Student: How does a small helical binder grip a surface where greasy side chains lie among charges and backbone groups that must give up water on contact? The target is a predicted metal-binding protein from Eubacteriales, possibly just one domain of it.

Target sequence: MQQADLMEKFEALGKSLECRTNCAEIDVSRIVFDAGLRKSCEMNSCGAYGRNYMCPPFCGEIHELIDKAKSYQKAFVFQSIHALEDSFDIENMEKGSLVHSRIVCDMGQYARAADAQCLVLGAGGCRNCTPCAAQKGEPCRFPEKAFPSLEAYGVFVSKLAQACGMRYINGANTVTYFGVVLYDPA

Starting 68-residue minibinder: MSEKKRKYREAVIYFLSGAVISVATEEELEEFVEVYEEVLEDDEELKEEQEKYFEDYIEQLEEFLEEQ

The predicted pose of the binder on its target:
Amino acid sequence: MQQADLMEKFEALGKSLECRTNCAEIDVSRIVFDAGLRKSCEMNSCGAYGRNYMCPPFCGEIHELIDKAKSYQKAFVFQSIHALEDSFDIENMEKGSLVHSRIVCDMGQYARAADAQCLVLGAGGCRNCTPCAAQKGEPCRFPEKAFPSLEAYGVFVSKLAQACGMRYINGANTVTYFGVVLYDPA
Amino acid sequence: MSEKKRKYREAVIYFLSGAVISVATEEELEEFVEVYEEVLEDDEELKEEQEKYFEDYIEQLEEFLEEQ
């Protein structure tokens, strides 16, 4: 799997979903990780802690996840950008997050089919099931659709954007979500 | 609490979940900061853990607004 393969797939998704998107590739050595991000999750700031397999504590210990991410050579970094009617338009923030989740899922399924060892990270916790099978101590029902977040892996997303030459802020009344495919080129 | 303020509180939850929200004006930025401080008011540990990320976000948003 090469950068060009990921770029071609991603650009086709952006067109199909009529979604404003950007992507870039960098060496994983340029990613800034911060284990301190785990503390925010443990305090349940977004409400997803302990509620799905892709969030803490089920997703694993923060230093193990950071070490896993650092084991790859390349990061294919991408973003989706969504218009808001005003700065507090939470309805379109949610709609955008669902579009972004679709992009992460499709990119992840494509990437895993080409390289089962790759690691795909998205935005926010898994929302595939309500409730997640984790609540019942049962195996994940849709492992092919489940992806952890950049934050769960300790990625400092604004510095990731800077390393890629991507804008973190993408225009007045927008929301931006990020994702990454970590992999070793064939 | 006003509907606008309630929505800003929900927007802060999206920010804390990794959403990168771009306000349109300096007034809106000040309102967002005020609501962010209120949401974290009773949780000093979370406020400390988020400080570097929030300061970085505010700096980039201020720079964006100056360029408009």
């Amino acid at each position: 799997m090469q950068q060009a393969d990921l770029m071609e797939k991603f650009e086709a998704l952006g067109k199909s979903l009529e979604c404003r998107t950007n992507c870039a590739e960098i060496d994983v050595s340029r990613i800034v990780f911060d284990a301190g991000l785990r503390k925010s999750c443990e305090m349940n700031s977004c409400g997803a802690y302990g509620r799905n397999y892709m969030c803490p504590p089920f997703c694993g210990e923060i230093h193990e996840l950071i070490d896993k991410a650092k084991s790859y050579q390349k990061a294919f970094v991408f973003q989706s950008i969504h218009a808001l009617e005003d700065s507090f338009d939470i309805e379109n923030m949610e709609k955008g997050s669902l579009v972004h989740s679709r992009i992460v899922c499709d990119m992840g399924q494509y990437a895993r089919a080409a390289d089962a060892q790759c690691l795909v990270l998205g935005a926010g916790g898994c929302r595939n099931c309500t409730p997640c099978a984790a609540q019942k101590g049962e195996p994940c029902r849709f492992p092919e659709k489940a992806f952890p977040s950049l934050e769960a892996y300790g990625v400092f997303v604004s510095k990731l954007a800077q390393a890629c030459g991507m804008r973190y802020i993408n225009g007045a009344n927008t929301v931006t979500y990020f994702g990454v495919v970590l992999y070793d080129p064939a | 609490m006003s509907e606008k303020k309630r929505k800003y509180r929900e927007a802060v939850i999206y920010f804390l979940s990794g959403a990168v929200i771009s306000v349109a004006t300096e007034e809106e930025l000040e309102e967002f900061v005020e609501v962010y401080e209120e949401v974290l008011e009773d949780d000093e540990e979370l406020k400390e853990e988020q400080e570097k990320y929030f300061e970085d976000y505010i700096e980039q948003l201020e720079e964006f607004l100056e360029e408009q």

Tutor: It has to cover the greasy parts while offering the polar ones new partners. All structures and outcomes here are model predictions, not experimental results. Each design modifies the best so far, the incumbent, and is compared with it.

Student: The first substitution is L16S, in the binder's first helix, where leucine rests against target S45.

Tutor: The design underperforms in silico by a wide margin. Serine hydrogen-bonds to S45, but that probably cannot repay the loss of leucine's nonpolar bulk.

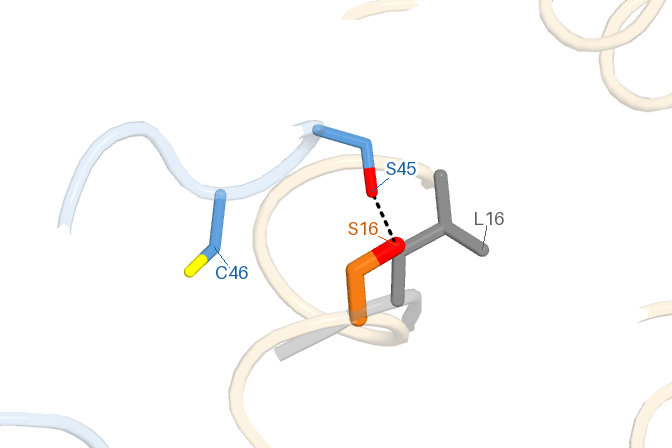
L16S beside target S45 and C46, with the old side chain gray, the new one orange and target residues blue. Each close-up shows one of several predicted models, with close polar atoms joined by dashes; the text counts only contacts that most of the models share.

Student: What about K7R with Y14F? In that same helix, K7 touches target F88, and Y14 touches target M93 and E94.

Tutor: This pair outperforms the start in silico and becomes the incumbent. R7 keeps F88, hydrogen-bonds to its backbone and forms a salt bridge with target E91. Both new residues reach target I90. Arginine's reach or phenylalanine's greasier ring could explain the gain.

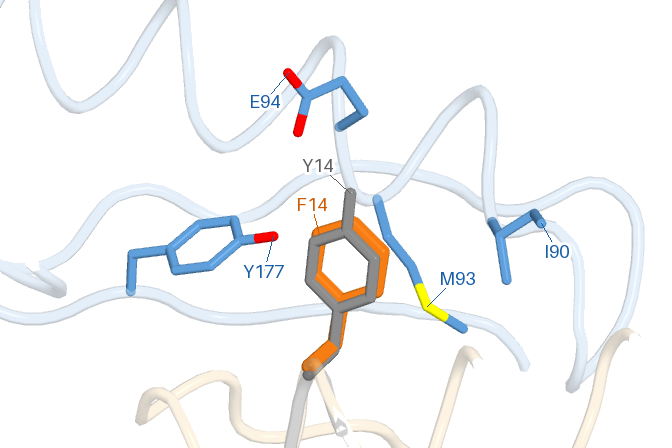
Y14F with target I90, M93, E94 and Y177.

Student: Next come E28L and D56N. E28, in helix two, hydrogen-bonds to target S87; D56, in helix three, touches target F156 and hydrogen-bonds to S158.

Tutor: In silico, it underperforms badly. N56 keeps the same partners, while L28 trades the S87 bond for contact with F88, which binder K4 and R7 lose. That rearrangement may be costly, though so may removing negative charge.

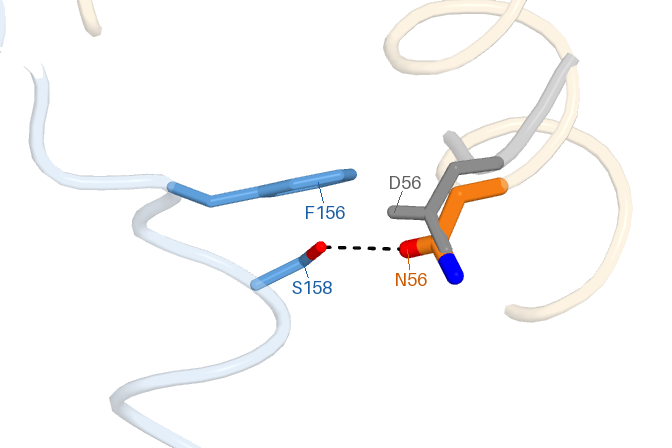
D56N with target F156 and S158.

Student: And V20T? This binder loop valine nestles against target Y168, T176 and F178, pairing backbones with T176.

Tutor: It underperforms heavily in silico. Threonine keeps the pairing and hydrogen-bonds to Y168, but loses F178. The shapes are similar, so the likely problem is a hydroxyl in a site suited to a methyl.

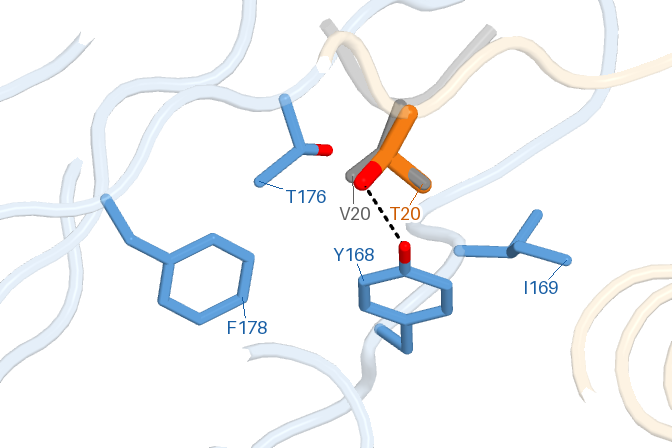
V20T among target Y168, I169, T176 and F178.

Student: Further along the loop, V23 touches target S87. How does V23L fare?

Tutor: The design underperforms in silico. Leucine meets target F88 instead, and binder Y8 also loses S87, suggesting that the longer side chain disturbs the local fit.

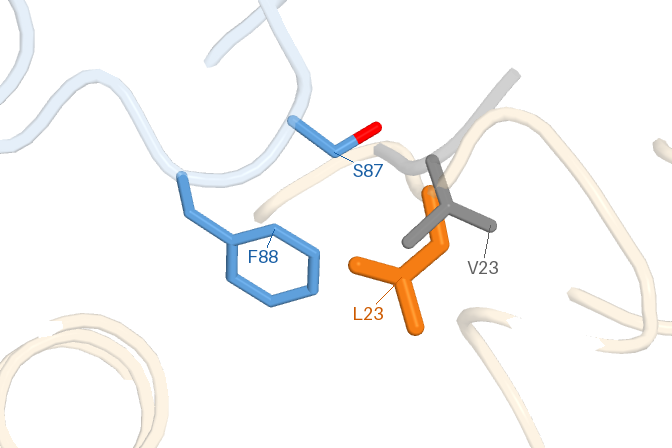
V23L near target S87 and F88.

Student: Q60N shortens a helix-three residue lying against target Y168.

Tutor: It ties with the incumbent in silico and is not kept. Asparagine still reaches Y168, so the extra length seems dispensable.

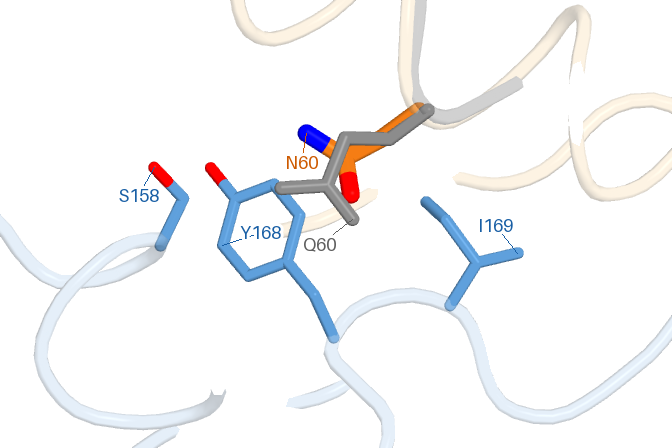
Q60N with target S158, Y168 and I169.

Student: What of I21P, in the loop, where isoleucine contacts target M93?

Tutor: That design outperforms in silico, becoming the incumbent with R7 and F14 still aboard. Proline retains M93, and neighboring binder S22 gains a hydrogen bond to the backbone of target N173. Proline's ring plausibly holds the loop in a shape that suits the target.

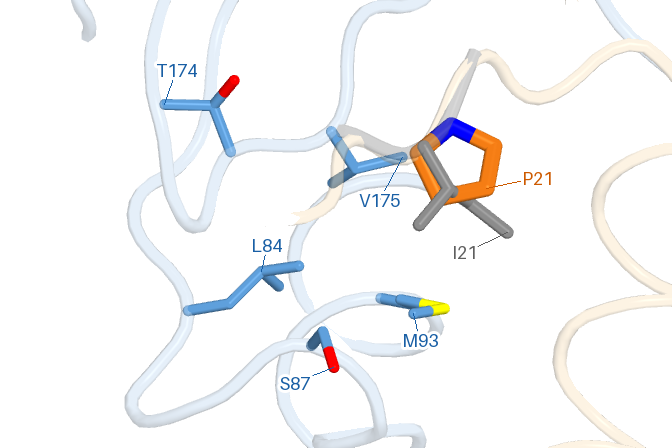
I21P with target L84, S87, M93, T174 and V175.

Student: Now V20T is combined with Q50M. V20 has its contacts with target Y168, T176 and F178, and Q50, in helix three, hydrogen-bonds to target S40.

Tutor: The combination underperforms sharply in silico. T20 again loses F178, and M50 only grazes target L37 and S40. Threonine's earlier showing could account for this, leaving methionine's share unclear.

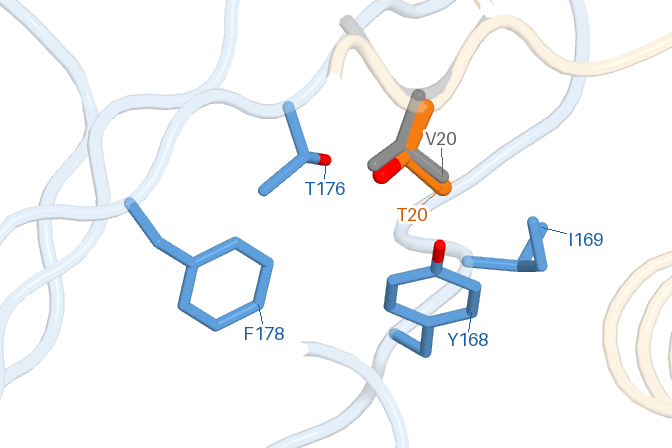
V20T with target Y168, I169, T176 and F178.

Student: How about E45F and L61I, in helix three? E45 touches target M43, and L61 touches target I169.

Tutor: Together they underperform in silico, and by a lot. I61 keeps I169, but F45 moves to target K39, while binder L16 and L46 lose target S45. The bulky ring may unsettle that patch, or isoleucine's branching may strain the helix.

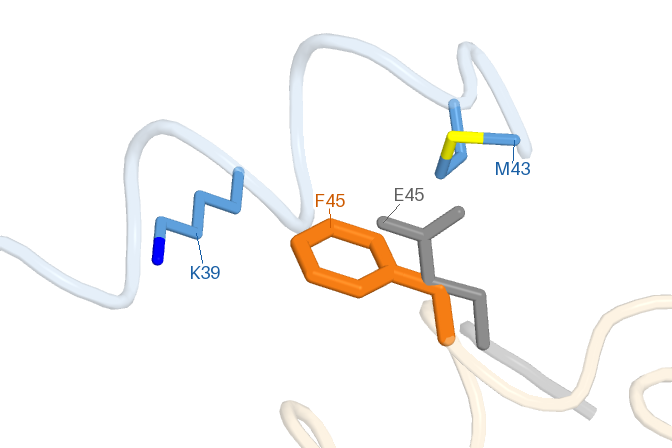
E45F with target K39 and M43.

Student: Y8F and Y53F both remove hydroxyls. Binder Y8 hydrogen-bonds to target S87 and touches F88; binder Y53 hydrogen-bonds to target D34 and touches L37 and F156.

Tutor: In silico, this underperforms the incumbent. The rings keep their neighbors, but both hydrogen bonds vanish, so at least one hydroxyl probably earns its place.

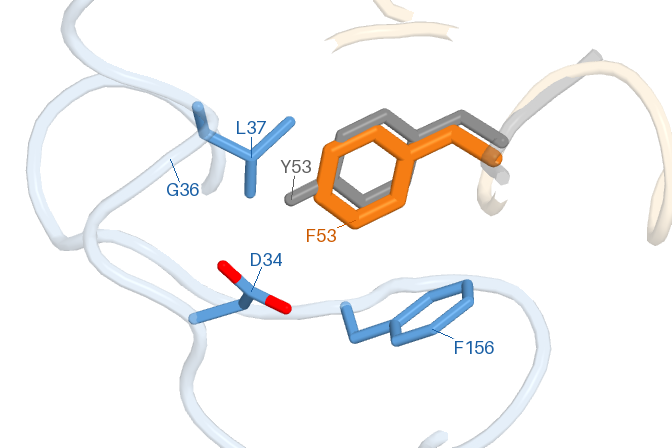
Y53F with target D34, G36, L37 and F156.

Student: What if Y8L accompanies L16A? Those helix-one positions meet target S87 and F88, and target S45, respectively.

Tutor: That also underperforms in silico. L8 keeps F88 but loses S87, and A16 still touches S45 with less bulk. This fits a preference for both original residues without separating their effects.

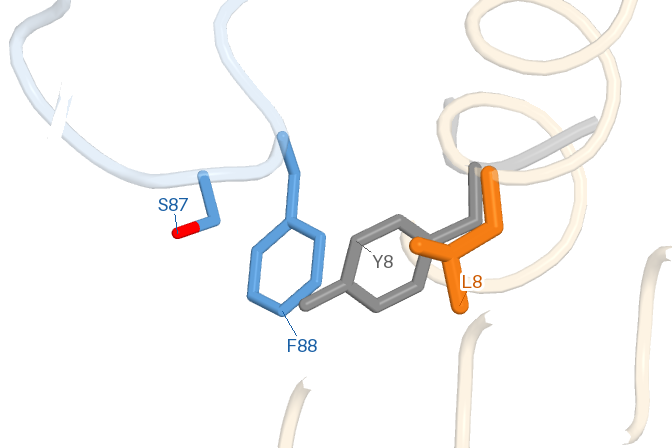
Y8L beside target S87 and F88.

Student: Then S22G? This loop serine hydrogen-bonds with target G171, N173 and T174, largely through their backbone.

Tutor: Glycine underperforms serine in silico. Backbone pairing with N173 and T174 is present, but the side-chain bonds are gone. A more flexible loop may add to the cost.

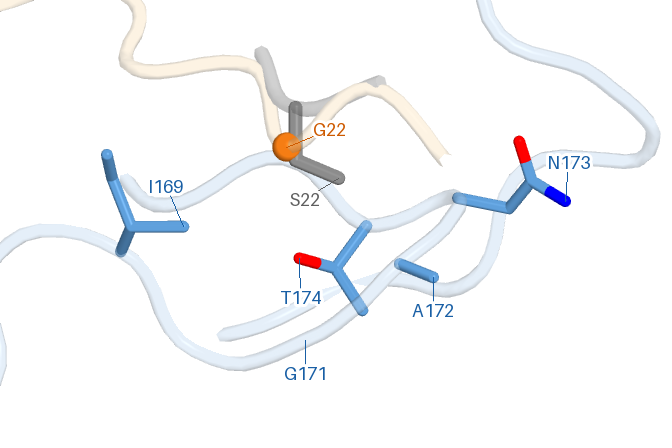
S22G with target I169, G171, A172, N173 and T174.

Student: Consider E49L with K52F, in helix three. E49 forms a salt bridge with target K39 and touches M43; K52 forms one with target D34 and touches F156.

Tutor: The incumbent stays, since this design underperforms in silico. L49 lies against target K39 and S40, while F52 hardly reaches F156. Both salt bridges disappear, apparently with too little nonpolar contact in return.

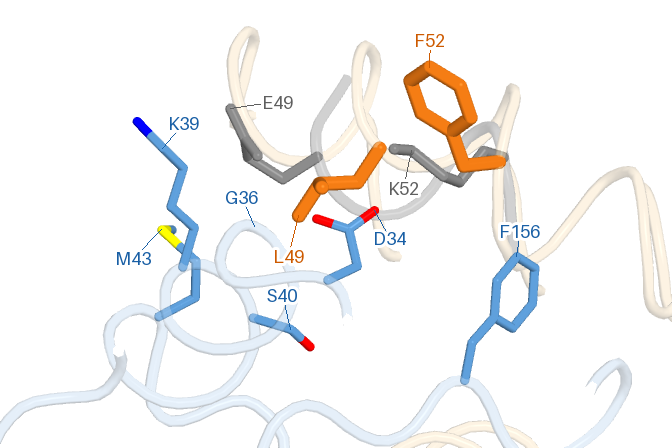
E49L and K52F with target D34, G36, K39, S40, M43 and F156.

Student: E10D keeps the charge on a helix-one residue touching target I90. What happens?

Tutor: It underperforms in silico. Aspartate still touches I90, so that contact offers little explanation. Its weaker tendency to form helices is one possibility.

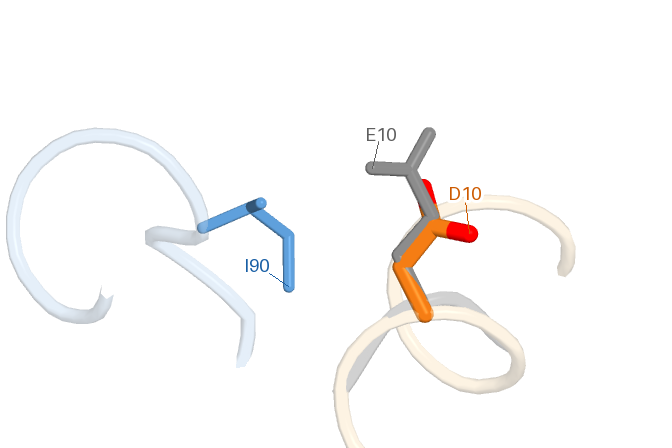
E10D beside target I90.

Student: And A19L with F64H? A19, in the loop, touches target Y177; F64, in helix three, covers target I169, G171 and A172.

Tutor: Here the design underperforms severely in silico. L19 keeps Y177, while H64 loses A172. Leucine may crowd the loop, or histidine may be too polar for its patch.

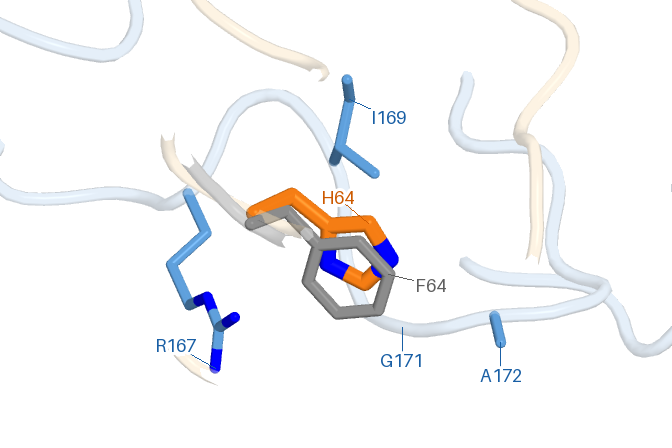
F64H with target R167, I169, G171 and A172.

Student: A24N enlarges a loop residue that only brushes target A172 and N173.

Tutor: The result is level in silico, so alanine stays. Asparagine hydrogen-bonds to target S87 and N173, but binder R7 loses its contacts with target F88 and E91, perhaps canceling the gain.

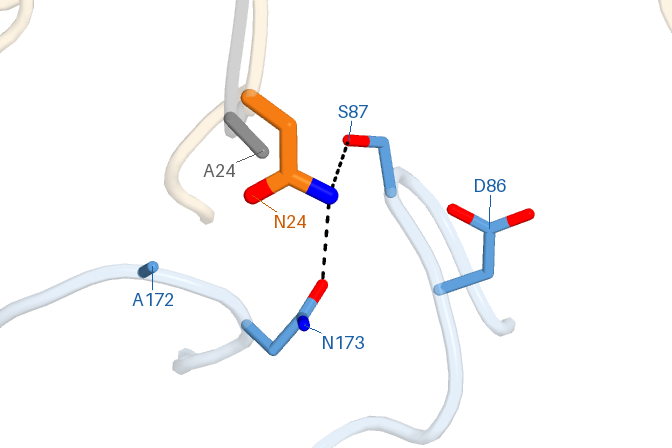
A24N with target D86, S87, A172 and N173.

Student: What about E67L, near the binder's end, where glutamate forms a salt bridge with target R167?

Tutor: It roughly matches the incumbent in silico and is not adopted. Leucine finds no lasting target contact, suggesting that this peripheral bridge contributes little.

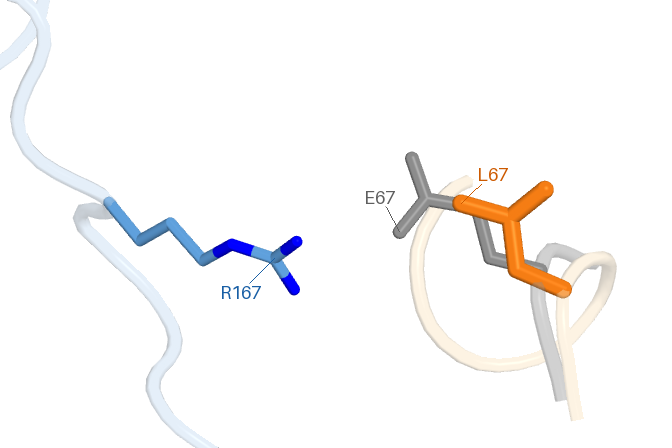
E67L near target R167.

Student: Which design is best overall?

Tutor: The one carrying K7R, Y14F and I21P, which far outperforms the start in silico and has a confidently predicted interface.

Final sequence: MSEKKRRYREAVIFFLSGAVPSVATEEELEEFVEVYEEVLEDDEELKEEQEKYFEDYIEQLEEFLEEQ

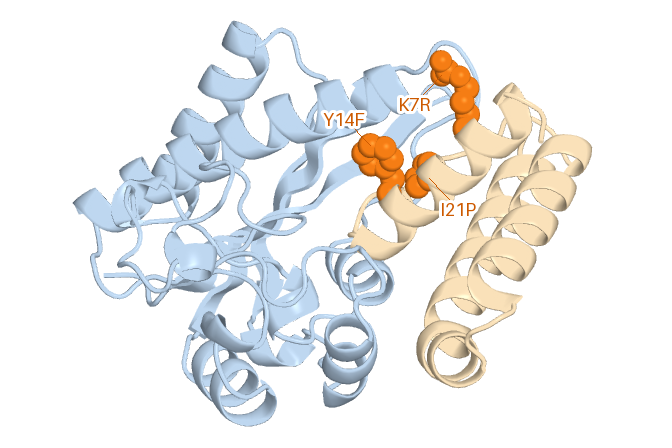
The final complex, with the target pale blue, the binder pale orange and side chains differing from the start as orange spheres.

Student: So what does this target want from a binder?

Tutor: The predictions favor a loop that pairs with the target's backbone around T174 and T176. On the binder, that means nonpolar V20 against target Y168 and F178, rigid P21 against target M93, hydrogen-bonding S22 and compact V23.

In helix one, they favor leucine's bulk at position 16, glutamate at 10, and R7 with F14 along the target's F88 to E94 stretch. Evidence from paired substitutions more tentatively supports binder tyrosines at 8 and 53, E49 and K52 opposite target K39 and D34, and F64 over target I169. Positions 24, 60 and 67 tolerate the changes tried.

The predictions argue against hydroxyls at binder positions 16 and 20, and against swapping well-partnered polar residues for greasy ones. An added hydrogen bond does not by itself improve predicted binding.